# Side-chain swaps in a minibinder against acyl carrier protein

The target was acyl carrier protein from Phycisphaerales.

Target sequence: MLLWGLLQGPIWLESRLARRAAGQSRLGRQCIGESRVTEQDIEAKIIDIVAEQLGADKDKISRETSFVDDLNADSLDTVELVMEFEDAFETSIPDDQAENIKTVGQAIEFIKGAQGTD

Starting binder: RLAELTAEIRRFRARAQERKRRDPEFKRVFLAYVDEVMAVRAQPVPPAGELRQTQRVLRITERYAREHPEYAEYFFLFFFRLAARDALLRARQ

Modelled complex:
Amino acid sequence: MLLWGLLQGPIWLESRLARRAAGQSRLGRQCIGESRVTEQDIEAKIIDIVAEQLGADKDKISRETSFVDDLNADSLDTVELVMEFEDAFETSIPDDQAENIKTVGQAIEFIKGAQGTD
Amino acid sequence: RLAELTAEIRRFRARAQERKRRDPEFKRVFLAYVDEVMAVRAQPVPPAGELRQTQRVLRITERYAREHPEYAEYFFLFFFRLAARDALLRARQ
Repeated sequence: MLLWGLLQGPIWLESRLARRAAGQSRLGRQCIGESRVTEQDIEAKIIDIVAEQLGADKDKISRETSFVDDLNADSLDTVELVMEFEDAFETSIPDDQAENIKTVGQAIEFIKGAQGTD
Repeated sequence: RLAELTAEIRRFRARAQERKRRDPEFKRVFLAYVDEVMAVRAQPVPPAGELRQTQRVLRITERYAREHPEYAEYFFLFFFRLAARDALLRARQ
């Protein structure tokens, strides 16, 4: 793997191209070759990541769930969780903005702003 | 190679979490280190201040490595992981 290719073609770039190819066609979504990230897709993926990283039950995770207060995340867990979100959604979460992501709902809203509204 | 570096970072992350679970003293020390580092990094800085912020984090890392040499690899690898992430963030801007 070329070093340049990972910096210029990280997973977020491929995801962006796939999103553009999907366009606005609703009927084409059942053909898996094109992907459009919806809020439900973002939410489900965030819940999967949170459950896996923190060892929590998906059924007990909601948008109101706090990583620290409800799931007992420590400082390392929180840093790693943010980095998993960055990797999974191919986006960047600066540390001063990551400080404001304390609940699942806040994570969903940040990722929506980074990907799904444009 | 960047793919190999990414795999190394992922393996380190798993090792740090595993040791945290089995070694309570490591957990206490490493979380204190992470707390100090992230408190510095949570302060918004202009681009001109990023080097100074990184130097502050390096000094914290060196202090913890001096005080706990048995854990030094974990402190420095966490520091370098943050530096690699910073490089990715700048590439995306």

All structures and binding changes described here came from computational predictions, and none was measured.

## Step 1: arginine 92 to asparagine

This swap in the binder's helix 4 left predicted binding about the same. Arg92 had hydrogen-bonded to target Ser92 and the backbone of target Thr91, whereas asparagine held no steady contact and the pose shifted. Those bonds therefore seemed dispensable. The starting design remained the baseline.

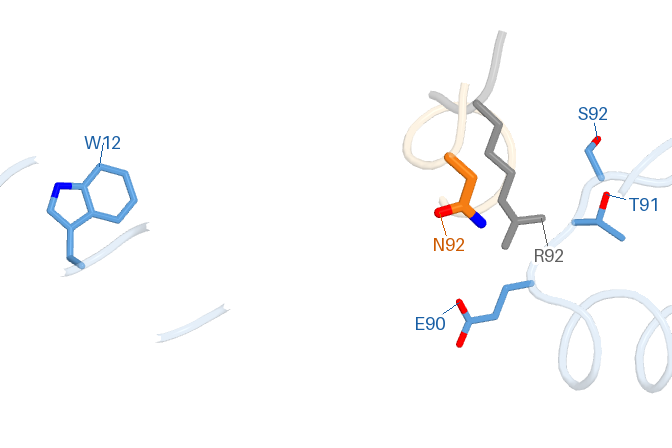
Arginine 92 to asparagine, with the old side chain gray, the new one orange, and target Trp12, Glu90, Thr91 and Ser92 blue. Dashes in these pictures mark polar contacts in a single prediction; some don't hold up in repeat predictions, and the text doesn't count them.

## Step 2: arginine 41 to lysine and arginine 85 to isoleucine

The pair ranked far lower than the baseline. Binder Arg41 (helix 2) and Arg85 (helix 4) had both formed salt bridges with target Asp95. The variant could not be placed reliably, so weakened charge pairing was only a plausible cause, and neither swap could be blamed alone.

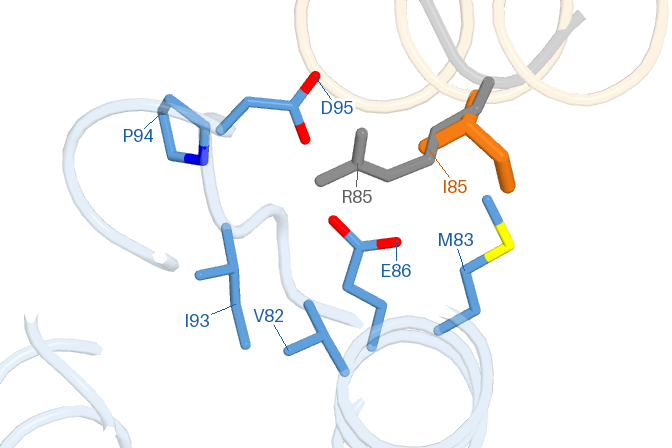
Arginine 85 to isoleucine, overlaid on the earlier pose near target Met83, Glu86 and Asp95.

## Step 3: arginine 85 to valine

This single swap was predicted to diminish binding. Arg85 had packed against the target's Met83, bridged its Glu86 and Asp95, and hydrogen-bonded to its Ile93 backbone. With valine, no dependable pose emerged. A short, nonpolar side chain probably could neither span this acidic patch nor balance its charge.

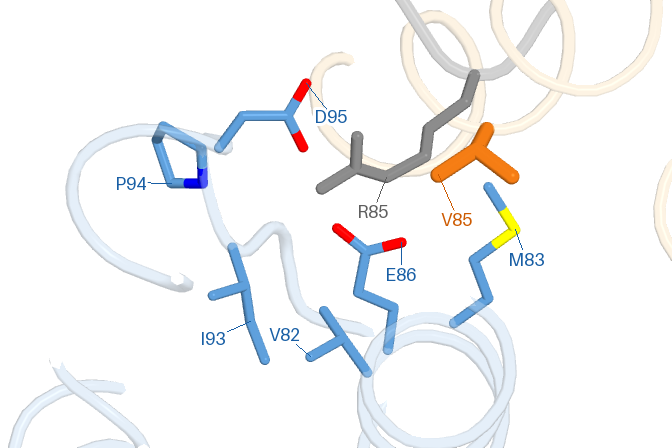
Arginine 85 to valine, overlaid on the earlier pose near target Met83, Glu86, Ile93 and Asp95.

## Step 4: valine 34 to alanine and arginine 81 to glutamine

Together these ranked far lower. Binder Val34 (helix 2) had rested on target Ser75 and Leu76, while binder Arg81 (helix 4) had paired with target Glu80 and touched Met83. The variant's placement was uncertain. Lost bulk, lost charge or both may have been responsible.

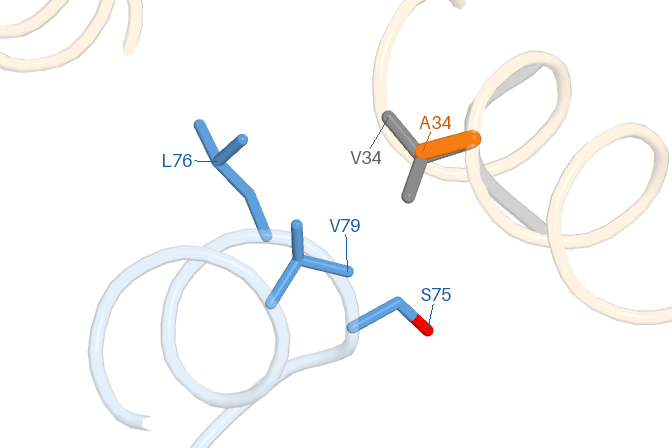
Valine 34 to alanine, overlaid on the earlier pose near target Ser75, Leu76 and Val79.

## Step 5: arginine 13 to phenylalanine and leucine 89 to phenylalanine

These swaps were predicted to boost binding, and both entered the baseline. In a shifted pose, position 13 on helix 1 traded salt bridges with target Glu80 and Glu84 for packing across Leu76, Val79, Glu80 and Met83. On helix 4, Phe89 kept the contact with target Ser92 and added Pro94. An aromatic ring plausibly suited the largely nonpolar patch facing position 13, although neither swap was tested alone.

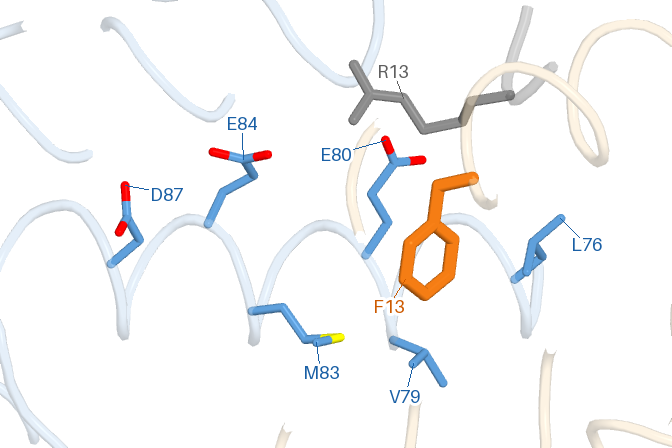
Arginine 13 to phenylalanine, with target Leu76, Val79, Glu80, Met83 and Glu84.

## Step 6: glutamine 17 to tryptophan and phenylalanine 78 to tyrosine

This variant ranked far lower than the new baseline. Binder Gln17 (helix 1) had hydrogen-bonded to target Asp77 and Glu80, and binder Phe78 (helix 4) had lain against target Val79. No trustworthy arrangement was found afterward. Tryptophan may have crowded a polar site, or tyrosine's hydroxyl may have fitted poorly in a nonpolar one.

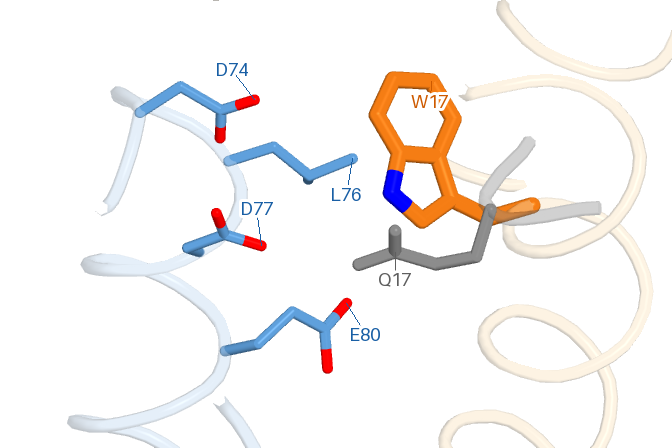
Glutamine 17 to tryptophan, with target Asp74, Leu76, Asp77 and Glu80.

## Step 7: threonine 6 to arginine and phenylalanine 89 to alanine

The combination ranked higher and became the baseline. On helix 1, Thr6 had only grazed target Asp87, whereas the longer, positive arginine packed against it and formed a salt bridge. Binder Ala89 gave up target Pro94 and scarcely reached Ser92, while binder Arg92 gained contact with target Glu86. The new charge pair, the reduced bulk at 89 or both could have helped.

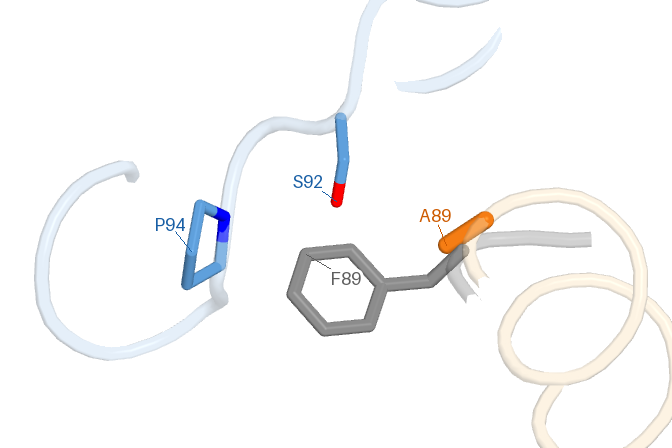
Phenylalanine 89 to alanine, with target Ser92 and Pro94.

## Step 8: leucine 31 to phenylalanine and alanine 89 to valine

These swaps were predicted to diminish binding sharply. Leu31, on binder helix 2, had fitted against target Asp74 and Leu76, and the variant had no reliable pose. Since position 89 had already accommodated leucine and phenylalanine, crowding at 31 seemed the likelier cause, though valine's poor fit to helices could also have contributed.

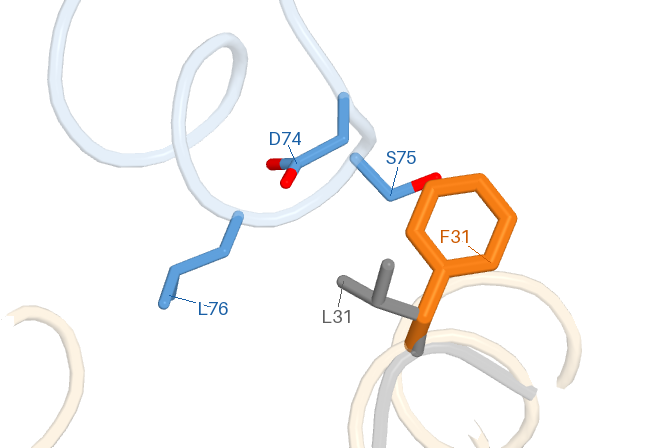
Leucine 31 to phenylalanine, with target Asp74, Ser75 and Leu76.

## Step 9: proline 44 to arginine and arginine 85 to histidine

The pair ranked lower. In a binder loop, Arg44 formed a salt bridge with target Asp96, where proline had simply packed. Binder His85 still touched the target's Met83 and hydrogen-bonded to its Glu86, but lost arginine's salt bridges and backbone bond. Binder Met38 and Arg92 also lost packing. As in step 3, position 85 appeared to need arginine's reach and charge.

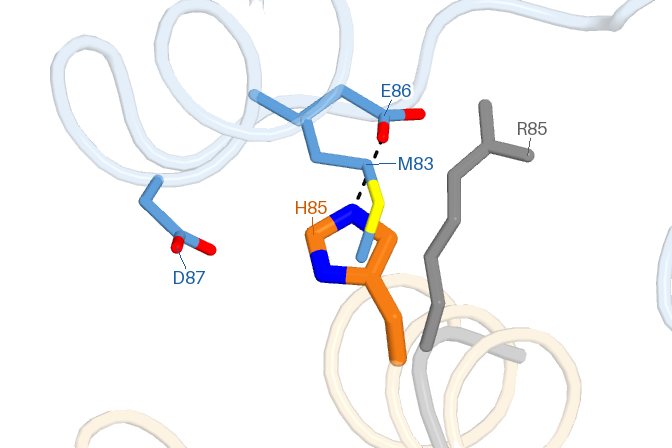
Arginine 85 to histidine near target Met83, Glu86 and Asp87, with the old binder overlaid on the new pose.

## Step 10: phenylalanine 13 to tyrosine and phenylalanine 78 to tryptophan

Together these were predicted to diminish binding. Binder Tyr13 hydrogen-bonded to target Asp77 but left Val79 and Met83. Binder Trp78 kept target Val79, added Leu76 and bonded to Glu80. Elsewhere in the binder, Arg81 and Leu82 gained contacts while Gln17 and Lys20 lost some. The new bonds apparently did not repay the disturbance along helix 1.

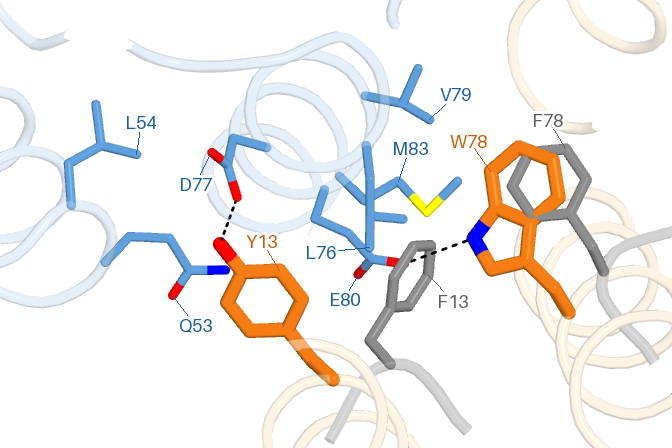
Phenylalanine 13 to tyrosine and phenylalanine 78 to tryptophan, with target Leu76, Asp77, Val79, Glu80 and Met83.

## Step 11: isoleucine 9 to arginine

This swap was predicted to boost binding and was carried forward. Ile9, on helix 1, had just brushed target Met83. Arginine packed against that methionine and formed salt bridges with target Glu84 and Asp87. Its hydrocarbon stem and charged tip probably suited this border between nonpolar and acidic surface, even though binder Arg92 lost contacts with target Glu86 and Asp87.

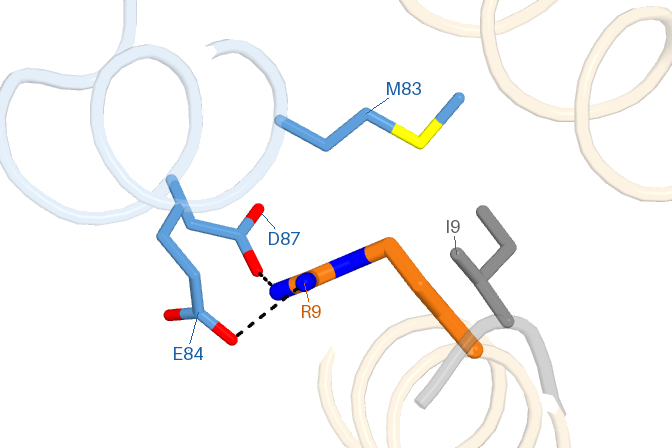
Isoleucine 9 to arginine, with target Met83, Glu84 and Asp87.

## Step 12: phenylalanine 13 to tyrosine and arginine 92 to glutamine

The variant ranked lower than the updated baseline. In a shifted pose, binder Tyr13 again exchanged target Met83 for a hydrogen bond to Asp77, and binder Gln17 and Lys20 again lost contacts. Gln92 lacked arginine's bond to the target's Thr91 backbone. The repeated pattern suggested that the hydroxyl drew the ring away from nonpolar packing, though tyrosine was never tested alone.

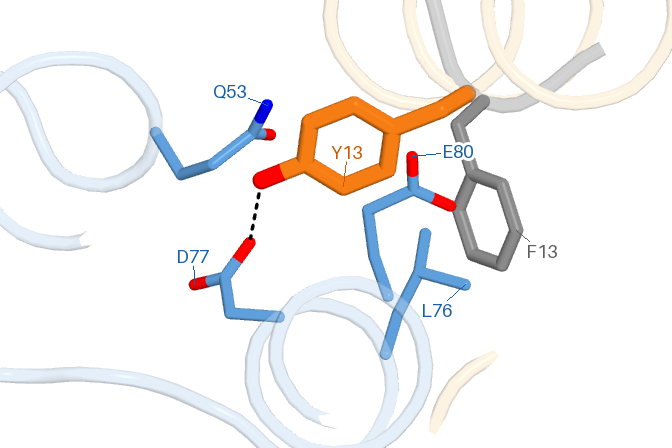
Phenylalanine 13 to tyrosine near target Gln53, Leu76, Asp77 and Glu80, with the old binder overlaid on the new pose.

## Step 13: arginine 6 to tyrosine and phenylalanine 78 to glutamate

These swaps were predicted to diminish binding greatly. Binder Tyr6 touched target Asp87 without a salt bridge, and binder Glu78 lost the ring's hold on target Val79. The pose moved, costing binder Arg9 and Arg85 some contacts. A negative charge was probably unwelcome so close to this acidic target.

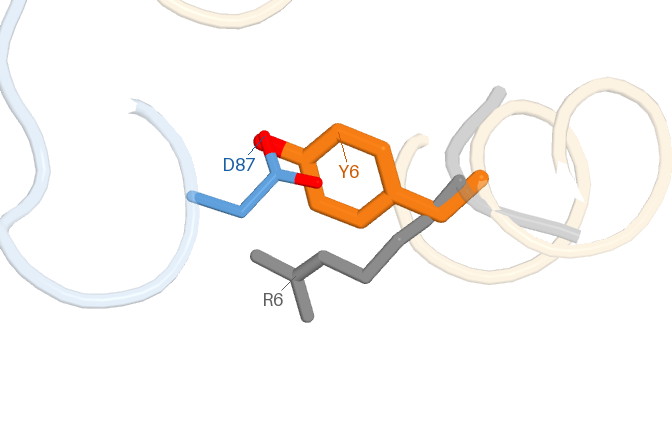
Arginine 6 to tyrosine near target Asp87, with the old binder overlaid on the new pose.

## Step 14: arginine 6 to isoleucine and glutamine 17 to arginine

The pair ranked about level with the baseline and was not kept. Binder Ile6 still touched target Asp87, and as the pose shifted, binder Arg92 took over the salt bridge to it. Binder Arg17 replaced glutamine's contacts with a salt bridge to target Glu80. Gains and losses may have cancelled.

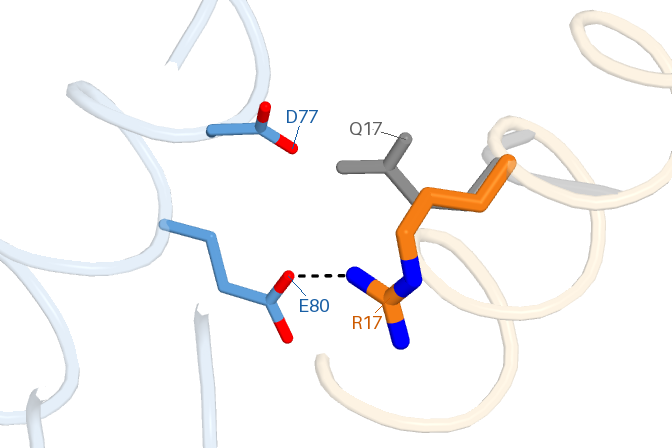
Glutamine 17 to arginine near target Asp77 and Glu80, with the old binder overlaid on the new pose.

## Step 15: phenylalanine 30 to isoleucine and alanine 42 to asparagine

Predicted binding hardly changed with these helix 2 swaps, so the baseline stood. Binder Ile30 lost the ring's contact with target Leu76, while binder Asn42 settled against target Glu99, which alanine had only skimmed. Either both contacts mattered little or they offset each other.

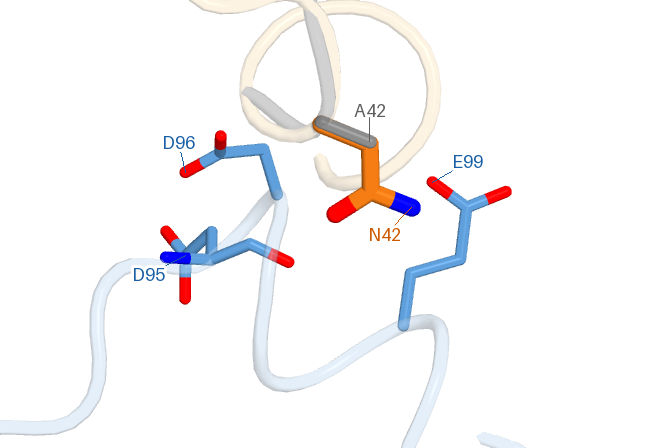
Alanine 42 to asparagine, with target Asp95, Asp96 and Glu99.

## Step 16: alanine 42 to asparagine and arginine 92 to glutamine

This variant ranked about the same and was set aside. Binder Asn42 again met target Glu99, while binder Gln92 kept only glancing contact with the target's Glu90 to Ser92 loop. As in step 1, arginine's grip there seemed to add little.

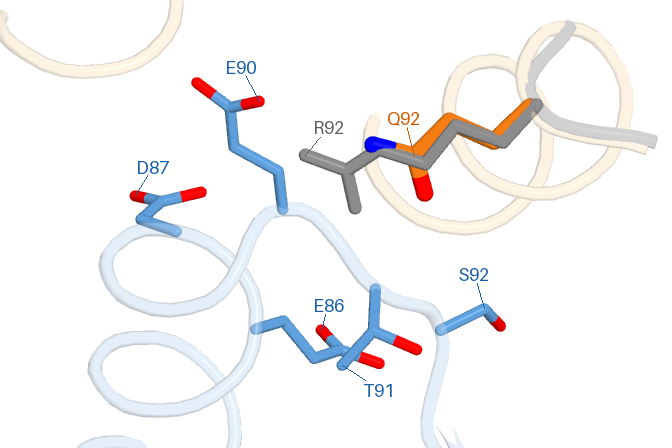
Arginine 92 to glutamine, with target Glu90, Thr91 and Ser92.

## Step 17: valine 34 to isoleucine

The swap left predicted binding essentially unchanged and was not adopted. In the baseline, Val34 touched target Ser75, and isoleucine also reached Leu76 in a shifted pose. The site apparently had room for the extra carbon without rewarding it.

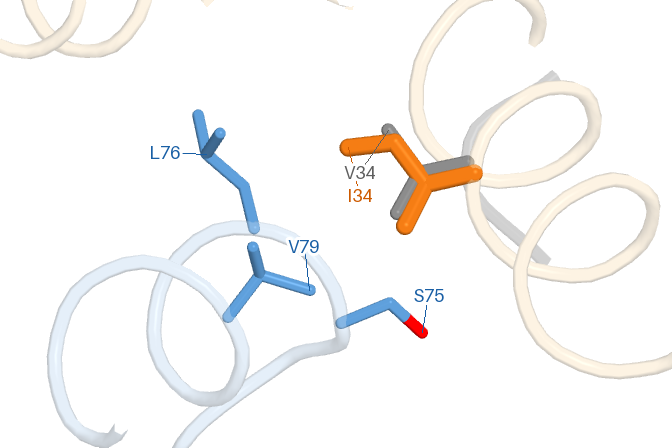
Valine 34 to isoleucine, with target Ser75, Leu76 and Val79.

## Step 18: phenylalanine 13 to leucine and leucine 82 to lysine

These swaps ranked far lower. Binder Leu13 no longer reached target Leu76. On helix 4, Lys82 paired with target Asp95, whereas leucine had lightly touched Met83. The pose shifted, and binder Arg9, Lys20 and Arg85 lost contacts. The added salt bridge apparently could not compensate for the wider disruption.

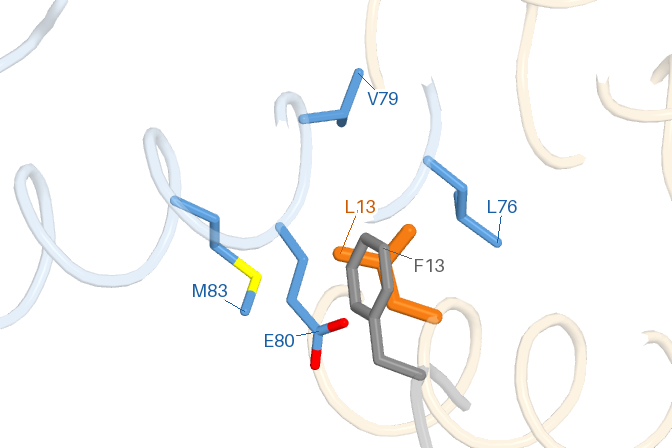
Phenylalanine 13 to leucine, with target Leu76, Val79, Glu80 and Met83.

## The resulting design

The baseline from step 11 was the best overall and ranked far higher than the start. It carried threonine 6 to arginine, isoleucine 9 to arginine, arginine 13 to phenylalanine and leucine 89 to alanine.

Final binder: RLAELRAERRRFFARAQERKRRDPEFKRVFLAYVDEVMAVRAQPVPPAGELRQTQRVLRITERYAREHPEYAEYFFLFFFRLAARDALARARQ

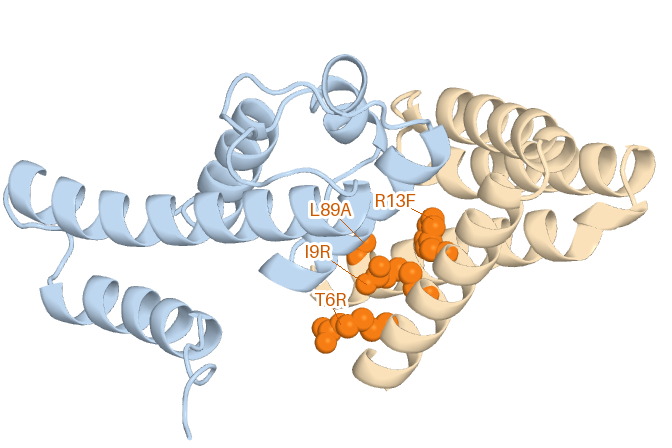
The whole final complex, with the target pale blue, the binder pale orange and side chains that differ from the start as orange spheres.

## What this target wants from a binder

The predictions favored nonpolar packing on target Leu76, Val79 and Met83, surrounded by positive side chains. The clearest evidence, from single swaps, supported arginine at binder position 9, facing target Glu84 and Asp87, and at position 85, facing target Glu86 and Asp95. Paired swaps more tentatively supported the binder's Phe13 and Phe78 in the center, Leu31 beside them, and arginines at 6, 41 and 81. Binder position 34 accepted valine or isoleucine, and positions 30, 42 and 92 tolerated the swaps tried.

The predictions disfavored shorter, uncharged side chains at binder position 85. Variants with tyrosine or leucine at 13, larger or acidic residues at 78, bulky rings at 17 or 31, or lysine at 82 also ranked lower, although each carried a second swap. A new hydrogen bond or salt bridge often failed to pay off when existing packing was lost.